Mutating a minibinder against a Chloroflexota endonuclease domain protein

The target is a PD(D/E)XK endonuclease domain-containing protein from Chloroflexota.

Target sequence: MPAHRDSFQLGRRAEDLFAAAARSRGWTVMPAPKEADIHEHWDFEIRKDGYARKVEVKAMKRESRSDERLNPEWVWIEFRNVRGEAGWLFGKANWIAFETADSFLVIDRHDLYQFVRRAVDRAARVESAREAKYKTYTRKGRPDQIAQIRLEDLRKIKKEEWTK

Starting minibinder: PVTKDSSPKERFKAALKYYKANGGRMKKLIKSREKAIKQIGKSIKKGGEKSAELAADDILMLKSATEELAEILSQLYRKLMGLEQ

This is the structural model for those sequences.
Amino acid sequence: MPAHRDSFQLGRRAEDLFAAAARSRGWTVMPAPKEADIHEHWDFEIRKDGYARKVEVKAMKRESRSDERLNPEWVWIEFRNVRGEAGWLFGKANWIAFETADSFLVIDRHDLYQFVRRAVDRAARVESAREAKYKTYTRKGRPDQIAQIRLEDLRKIKKEEWTK
Amino acid sequence: PVTKDSSPKERFKAALKYYKANGGRMKKLIKSREKAIKQIGKSIKKGGEKSAELAADDILMLKSATEELAEILSQLYRKLMGLEQ
């Protein structure tokens, strides 16, 4: 089976798990309209006690079936997408929910921006994913701009952590 | 939801609840905007390609924070005026 189908299903699975985790904590969960999903980079609007928050869910990458319970060391941050447009970091989500092996790290998108603005050297451009640790990964002929930060950075700035 | 048929008391109660839930968020967004404006100015004064990308990021963040704040204000206004569906 092509790996592309698995990636789509992993994203759908992470969204379903997030919705369940939010509902178990008393949030109402509404899926984003089609336009918002594509152009505004959020998957759900959740509501509780007068709070309303747009959430973008980022699925965890899984490399091996035997290590499914292991957390990734690094996560990708998207400053510019494959079309050279603003990446999801600059969308309309209030919160980004990063999937870990057993939880979601719920992060205020503005806190994430302030951290990556300090931590990522946007002028340091590298041509390999391995080198793109707090540096901008760029590829010849491609306009996207992405960088890696540690999962542990997210734990230090998380607003909440919701077990699955 | 509060509609045109809701009493003024019901509308103000809903608006107050929403304000209490979102007032801290509004303050955070205002501070984020002030910081982005300052950072844009610094980056433009430095100049150069490095500063241009950083200024572009800050501009995008300023726009995003402004849009988020506008949504909160829209919701507050709709509750006060009984304009929810």

All structures and binding effects described here are computed, and none has been measured.

The first mutant pairs D57->V with L60->I, both in the binder's second helix. D57 forms salt bridges with the target's R80 and R122 and lies against its F90 and Y113, while L60 rests on target A86 and F90. This variant will presumably bind far more weakly than the starting design. V57 keeps the aromatic contacts but loses the salt bridges, and I60 only grazes F90. Either change could contribute, as could contacts lost along the first helix.

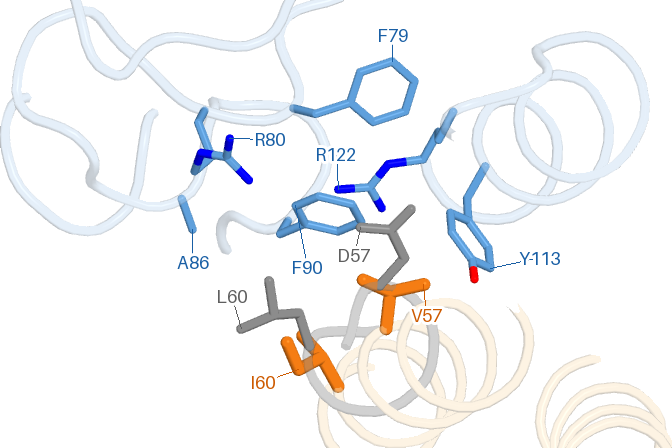
D57->V and L60->I near target R80, F90, Y113 and R122, with old side chains gray, new ones orange and target residues blue. Throughout, dashed lines are the polar contacts of just the one model drawn; the text follows the consensus of the predictions, so the two can differ.

Next come A56->P and D58->Y. Binder A56 just brushes target R80, whereas D58 hydrogen-bonds to target Y113 and pairs with R117. Computationally, this mutant binds comparably to the starting design. The pose shifts, leaving Y58 only lightly in touch with Y113 and R117. Rearranged contacts on the first helix may offset the loss.

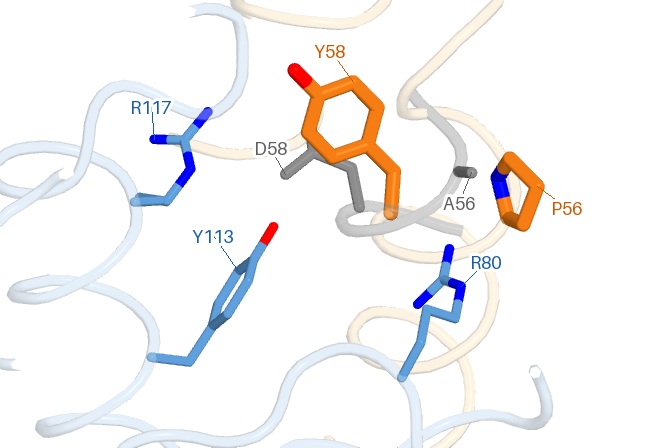
A56->P and D58->Y with target R80, Y113 and R117.

K35->E reverses a charge on the first helix, where the lysine leans on target Q114. The variant is predicted to be no different in binding. E35 hardly reaches Q114, suggesting that this contact contributes little.

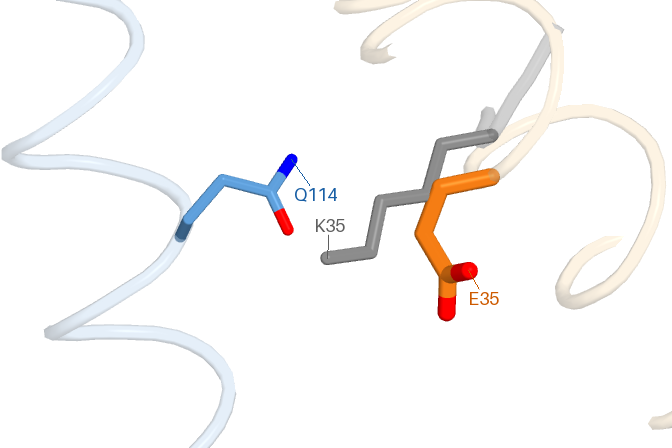
K35->E beside target Q114.

D57->Q and M61->Q alter neighboring turns of the second helix. D57 holds target R80 and R122, and M61 nestles among target F90, H110 and Y113. In the model, this variant behaves as a severely compromised binder. Q57 hydrogen-bonds to R122 but forms no salt bridge, and Q61 hydrogen-bonds to H110 but leaves F90. A polar amide may suit this aromatic patch less well than methionine, though the two mutations cannot be separated.

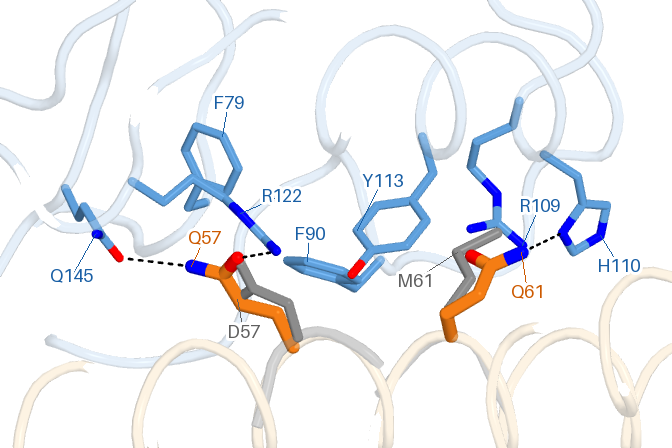
D57->Q and M61->Q with target F90, H110, Y113 and R122.

Y18->K replaces a first-helix tyrosine that skims target G50. Carrying it, the binder forms a predicted interaction that matches the starting design's. The lysine is equally peripheral, so there is probably little to gain or lose.

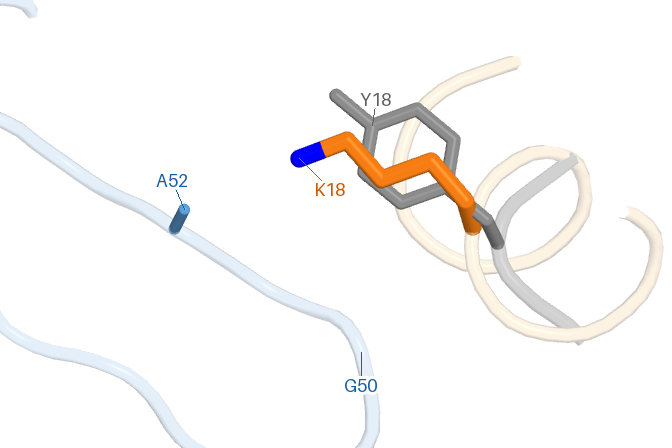
Y18->K near target G50 and A52.

D57->K and E67->Y remove the aspartate facing target R80 and R122 and a glutamate lying against target K92. This variant is expected to bind more weakly than the starting design. K57 finds a hydrogen bond to target Q145 and touches F79, but brings positive charge close to R80. Since Y67 still contacts K92, that repulsion is the likelier, though unproven, cause.

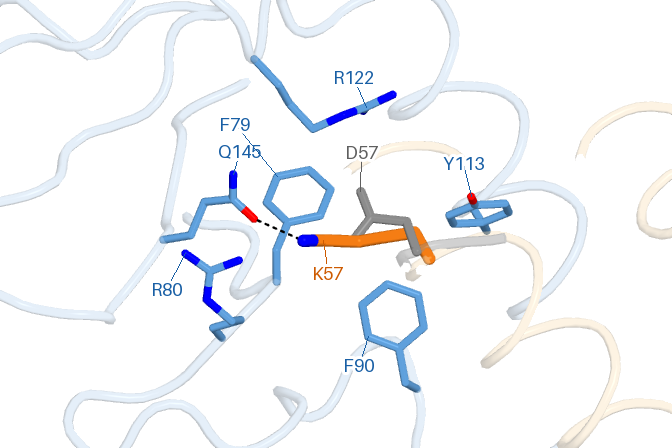
D57->K among target F79, R80, F90, R122 and Q145.

The next mutant has K35->L and E68->M. Binder K35 contacts target Q114, while E68 hydrogen-bonds to target N94 and H110 and pairs with R109. Its computed binding is comparable to the starting design's. L35 scarcely meets Q114, and M68 lies against N94 and H110, so nonpolar packing may stand in for the lost polar bonds.

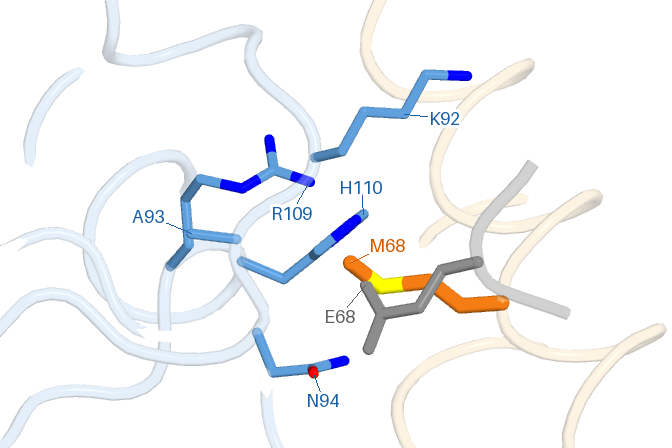
E68->M near target N94, R109 and H110.

L54->Q makes a polar residue of a second-helix leucine resting on target R117. Predicted binding is no different. Q54 stays against R117 and adds a hydrogen bond to target Y113, which perhaps only repays the cost of taking the amide out of water.

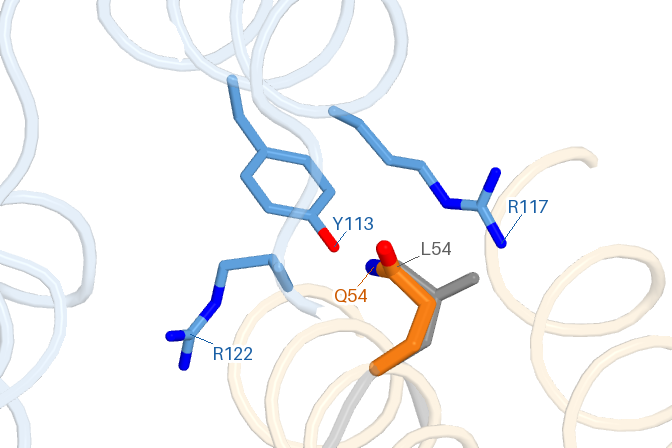
L54->Q with target Y113, R117 and R122.

A21->Y enlarges a first-helix residue touching target G50 and Y51, while D57->A trims the aspartate paired with target R80 and R122. The modelled variant behaves as an equivalent of the starting design. Y21 hydrogen-bonds to target D49 and lies against Y51, and A57 retains contact with F90 and Y113. The salt bridges from position 57 are therefore not indispensable, although the tyrosine may be compensating.

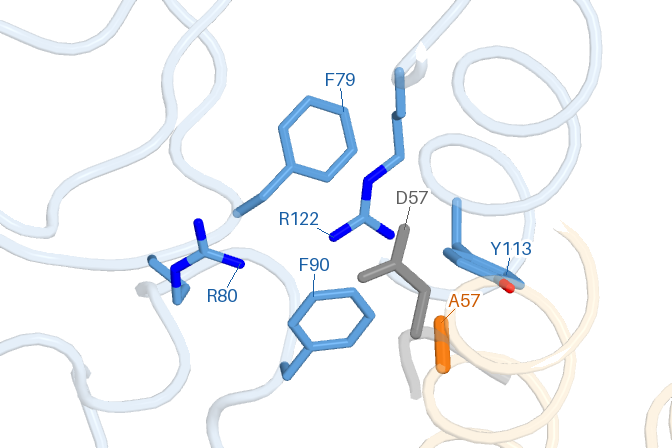
D57->A among target R80, F90, Y113 and R122.

K50->I changes a lysine early in the second helix that contacts target A123. Carrying it, the binder forms a stronger predicted interaction than the starting design. I50 covers both A123 and the neighboring R122. Plausibly it supplies nonpolar surface while removing a positive charge from an arginine-rich region. This becomes the best design so far, and the following mutants build on it.

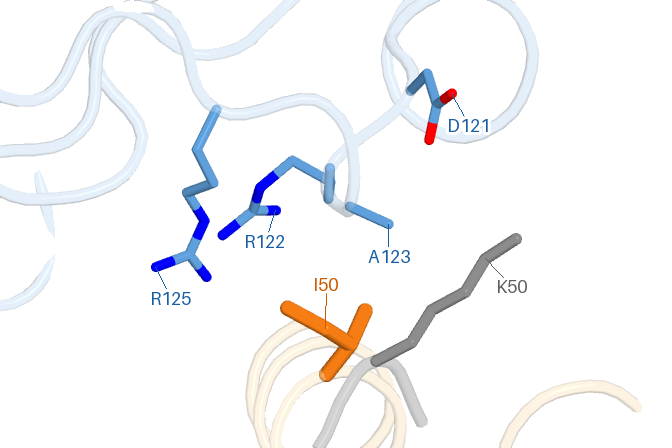
K50->I near target R122, A123 and R125.

L60->N replaces the binder leucine resting on target F90. The variant will presumably bind on par with the best design so far. Asparagine still touches F90, so this contact apparently does not require a large hydrophobic side chain.

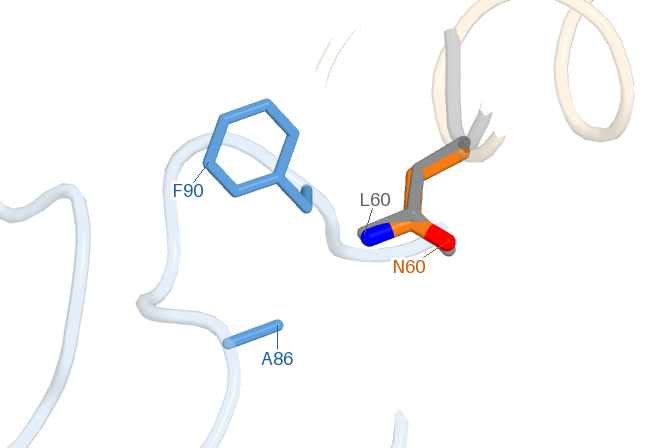
L60->N near target A86 and F90.

Q39->E and L54->D add an acid to each helix. Binder Q39 lies along target R117, while L54 now only brushes target Y113, R117 and R122. Computationally, the mutant binds comparably to the best design so far. E39 forms a salt bridge with R117, and D54 sits against the same arginine. An exposed ion pair may gain little over the hydration it replaces.

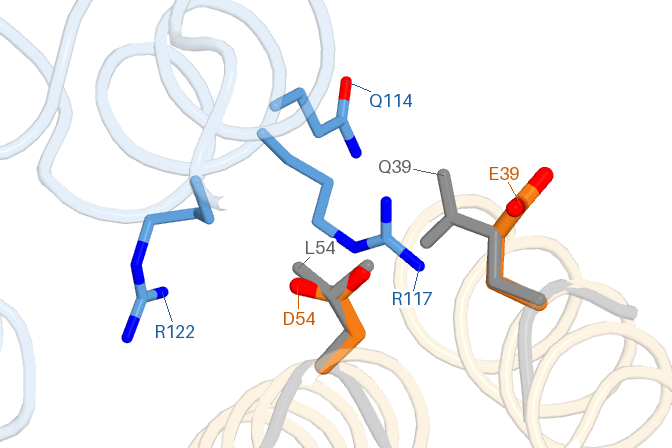
Q39->E and L54->D with target Q114, R117 and R122.

A21->G and A36->L both fall in the first helix, where A21 touches target Y51 and A36 has no consistent partner. This variant is a stronger predicted binder than the best design so far. The G21 backbone hydrogen-bonds to target R53, L36 reaches target Y113, and binder S43 gains a hydrogen bond to R117. Added nonpolar contact with the tyrosine is an attractive explanation, but neither mutation is tested alone. Both are carried forward.

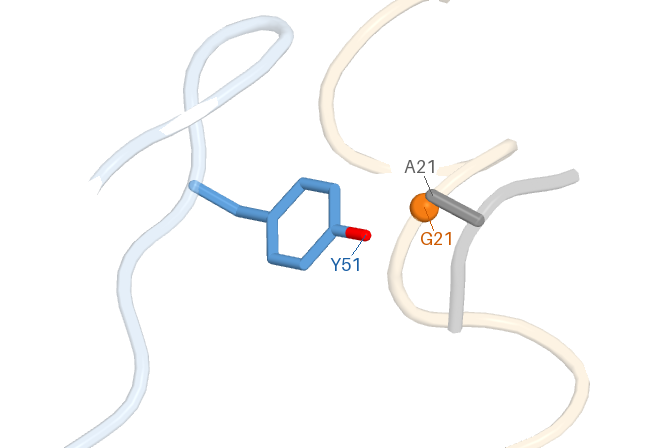
A21->G beside target Y51.

G21->A restores the alanine where the glycine backbone bonds to target R53, and D57->E lengthens the acid between target R80 and R122. The variant behaves in the model as an equivalent of the best design so far. A21 returns to target Y51, and E57 keeps R122 and the aromatic contacts but loses R80. This hints that L36 matters more than G21, although the accompanying glutamate clouds the comparison.

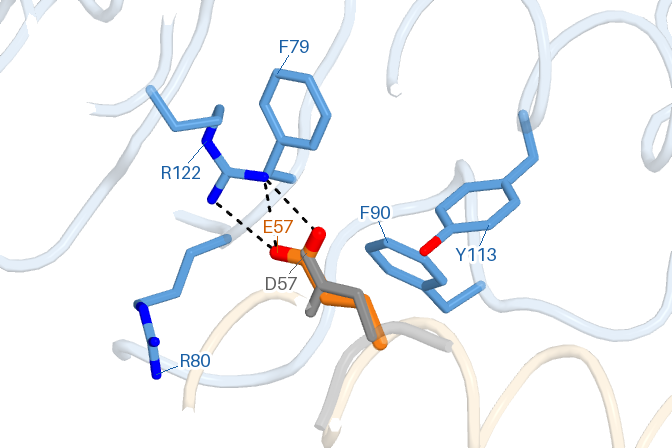
D57->E among target R80, F90, Y113 and R122.

Q39->R and L60->D follow. Binder Q39 hydrogen-bonds to target Q114 and lies along R117, and L60 contacts target F90. With these, the binder forms a weaker predicted interaction than the best design so far. R39 keeps the bond to Q114 but puts like charge beside R117, while D60 sets a carboxylate against the F90 ring. Either could be costly, even though neutral asparagine is tolerated at position 60.

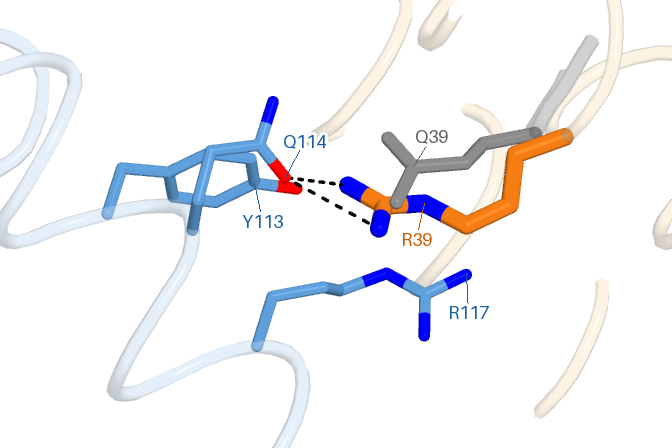
Q39->R with target Y113, Q114 and R117.

R25->Y and K28->L remove positive charges from the first helix. R25 pairs with target D108 but sits close to target R53, and K28 pairs with target D108 and D111. This variant is expected to bind more strongly than the best design so far. Y25 lies against R53 and N94, hydrogen-bonding to the latter, L28 covers D108 and H110, and binder E68 regains its salt bridge with R109. Better packing and relief of repulsion probably outweigh the lost ion pairs, though the credit belongs to the pair. Both mutations are kept.

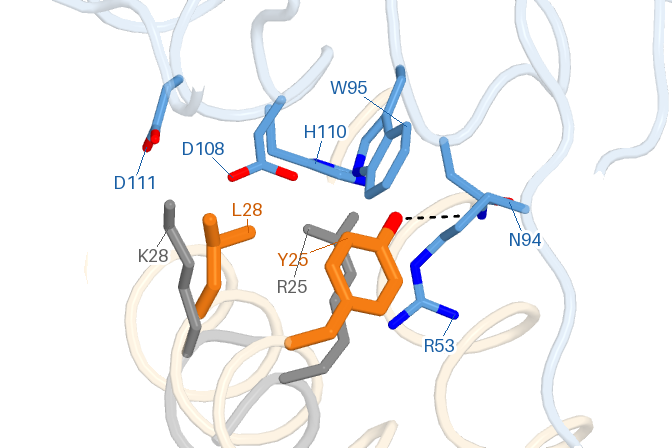
R25->Y and K28->L near target R53, N94, D108, H110 and D111.

S43->E and E67->M add one acid and remove another. Binder S43 hydrogen-bonds to target R117, and E67 pairs with target K92. Computed binding is comparable to that of the best design so far. E43 makes a salt bridge with R117, while M67 all but loses K92. The gain and loss may cancel, or both may be small.

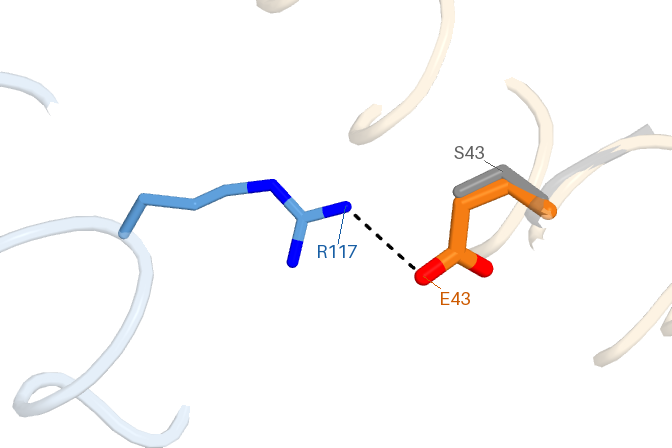
S43->E beside target R117.

L54->I swaps the binder leucine against target R117 for its branched isomer. The variant is predicted to be no different from the best design so far. I54 contacts target R122 instead, apparently an even exchange at a position that has also accepted glutamine and aspartate.

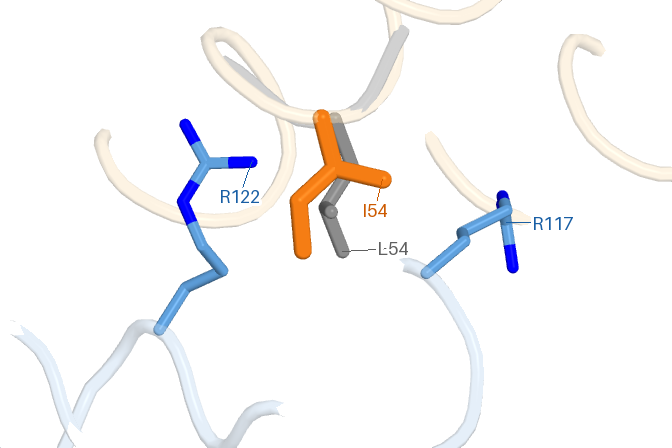
L54->I with target R117 and R122.

The best design overall carries A21->G, R25->Y, K28->L, A36->L and K50->I. It is predicted to bind far better than the starting design, and its interface is modelled with confidence.

Final sequence: PVTKDSSPKERFKAALKYYKGNGGYMKLLIKSREKLIKQIGKSIKKGGEISAELAADDILMLKSATEELAEILSQLYRKLMGLEQ

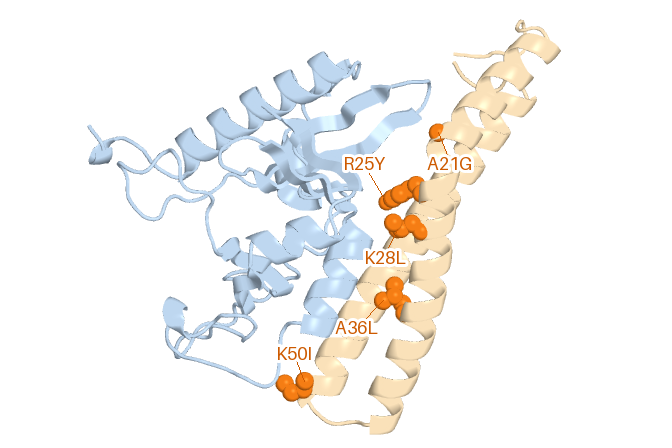
The final complex, with the target pale blue, the binder pale orange and the side chains that differ from the start shown as orange spheres.

Against this target, the predictions favor uncharged packing around a partly acidic core. Binder position 50 prefers isoleucine to lysine against target R122 and A123, the only gain traced to a single mutation. Tyrosine at 25 with leucine at 28 suits the patch of target R53, N94, D108 and H110. Leucine at 36, introduced along with glycine at 21, adds contact with target Y113.

In the core, binder M61 sits among target F90, H110 and Y113 and is best retained, though it is never mutated alone. Aspartate at 57, facing target R80 and R122, is the safe choice. Mutants with glutamate or alanine there hold their predicted binding, while those with valine, glutamine or lysine lose it to varying degrees, always alongside a second mutation. Binder D58 and E68 make polar contacts with target Y113, R117 and R109 but appear replaceable, and positions 18, 35 and 54 are permissive.

The predictions argue against positive charge near the target's arginines, as at binder positions 25, 39, 50 and 57, and possibly against an acid beside target F90 at position 60. Extra acids facing R117 bring no evident benefit. Every modelled improvement here includes a new nonpolar or aromatic side chain lying against the target.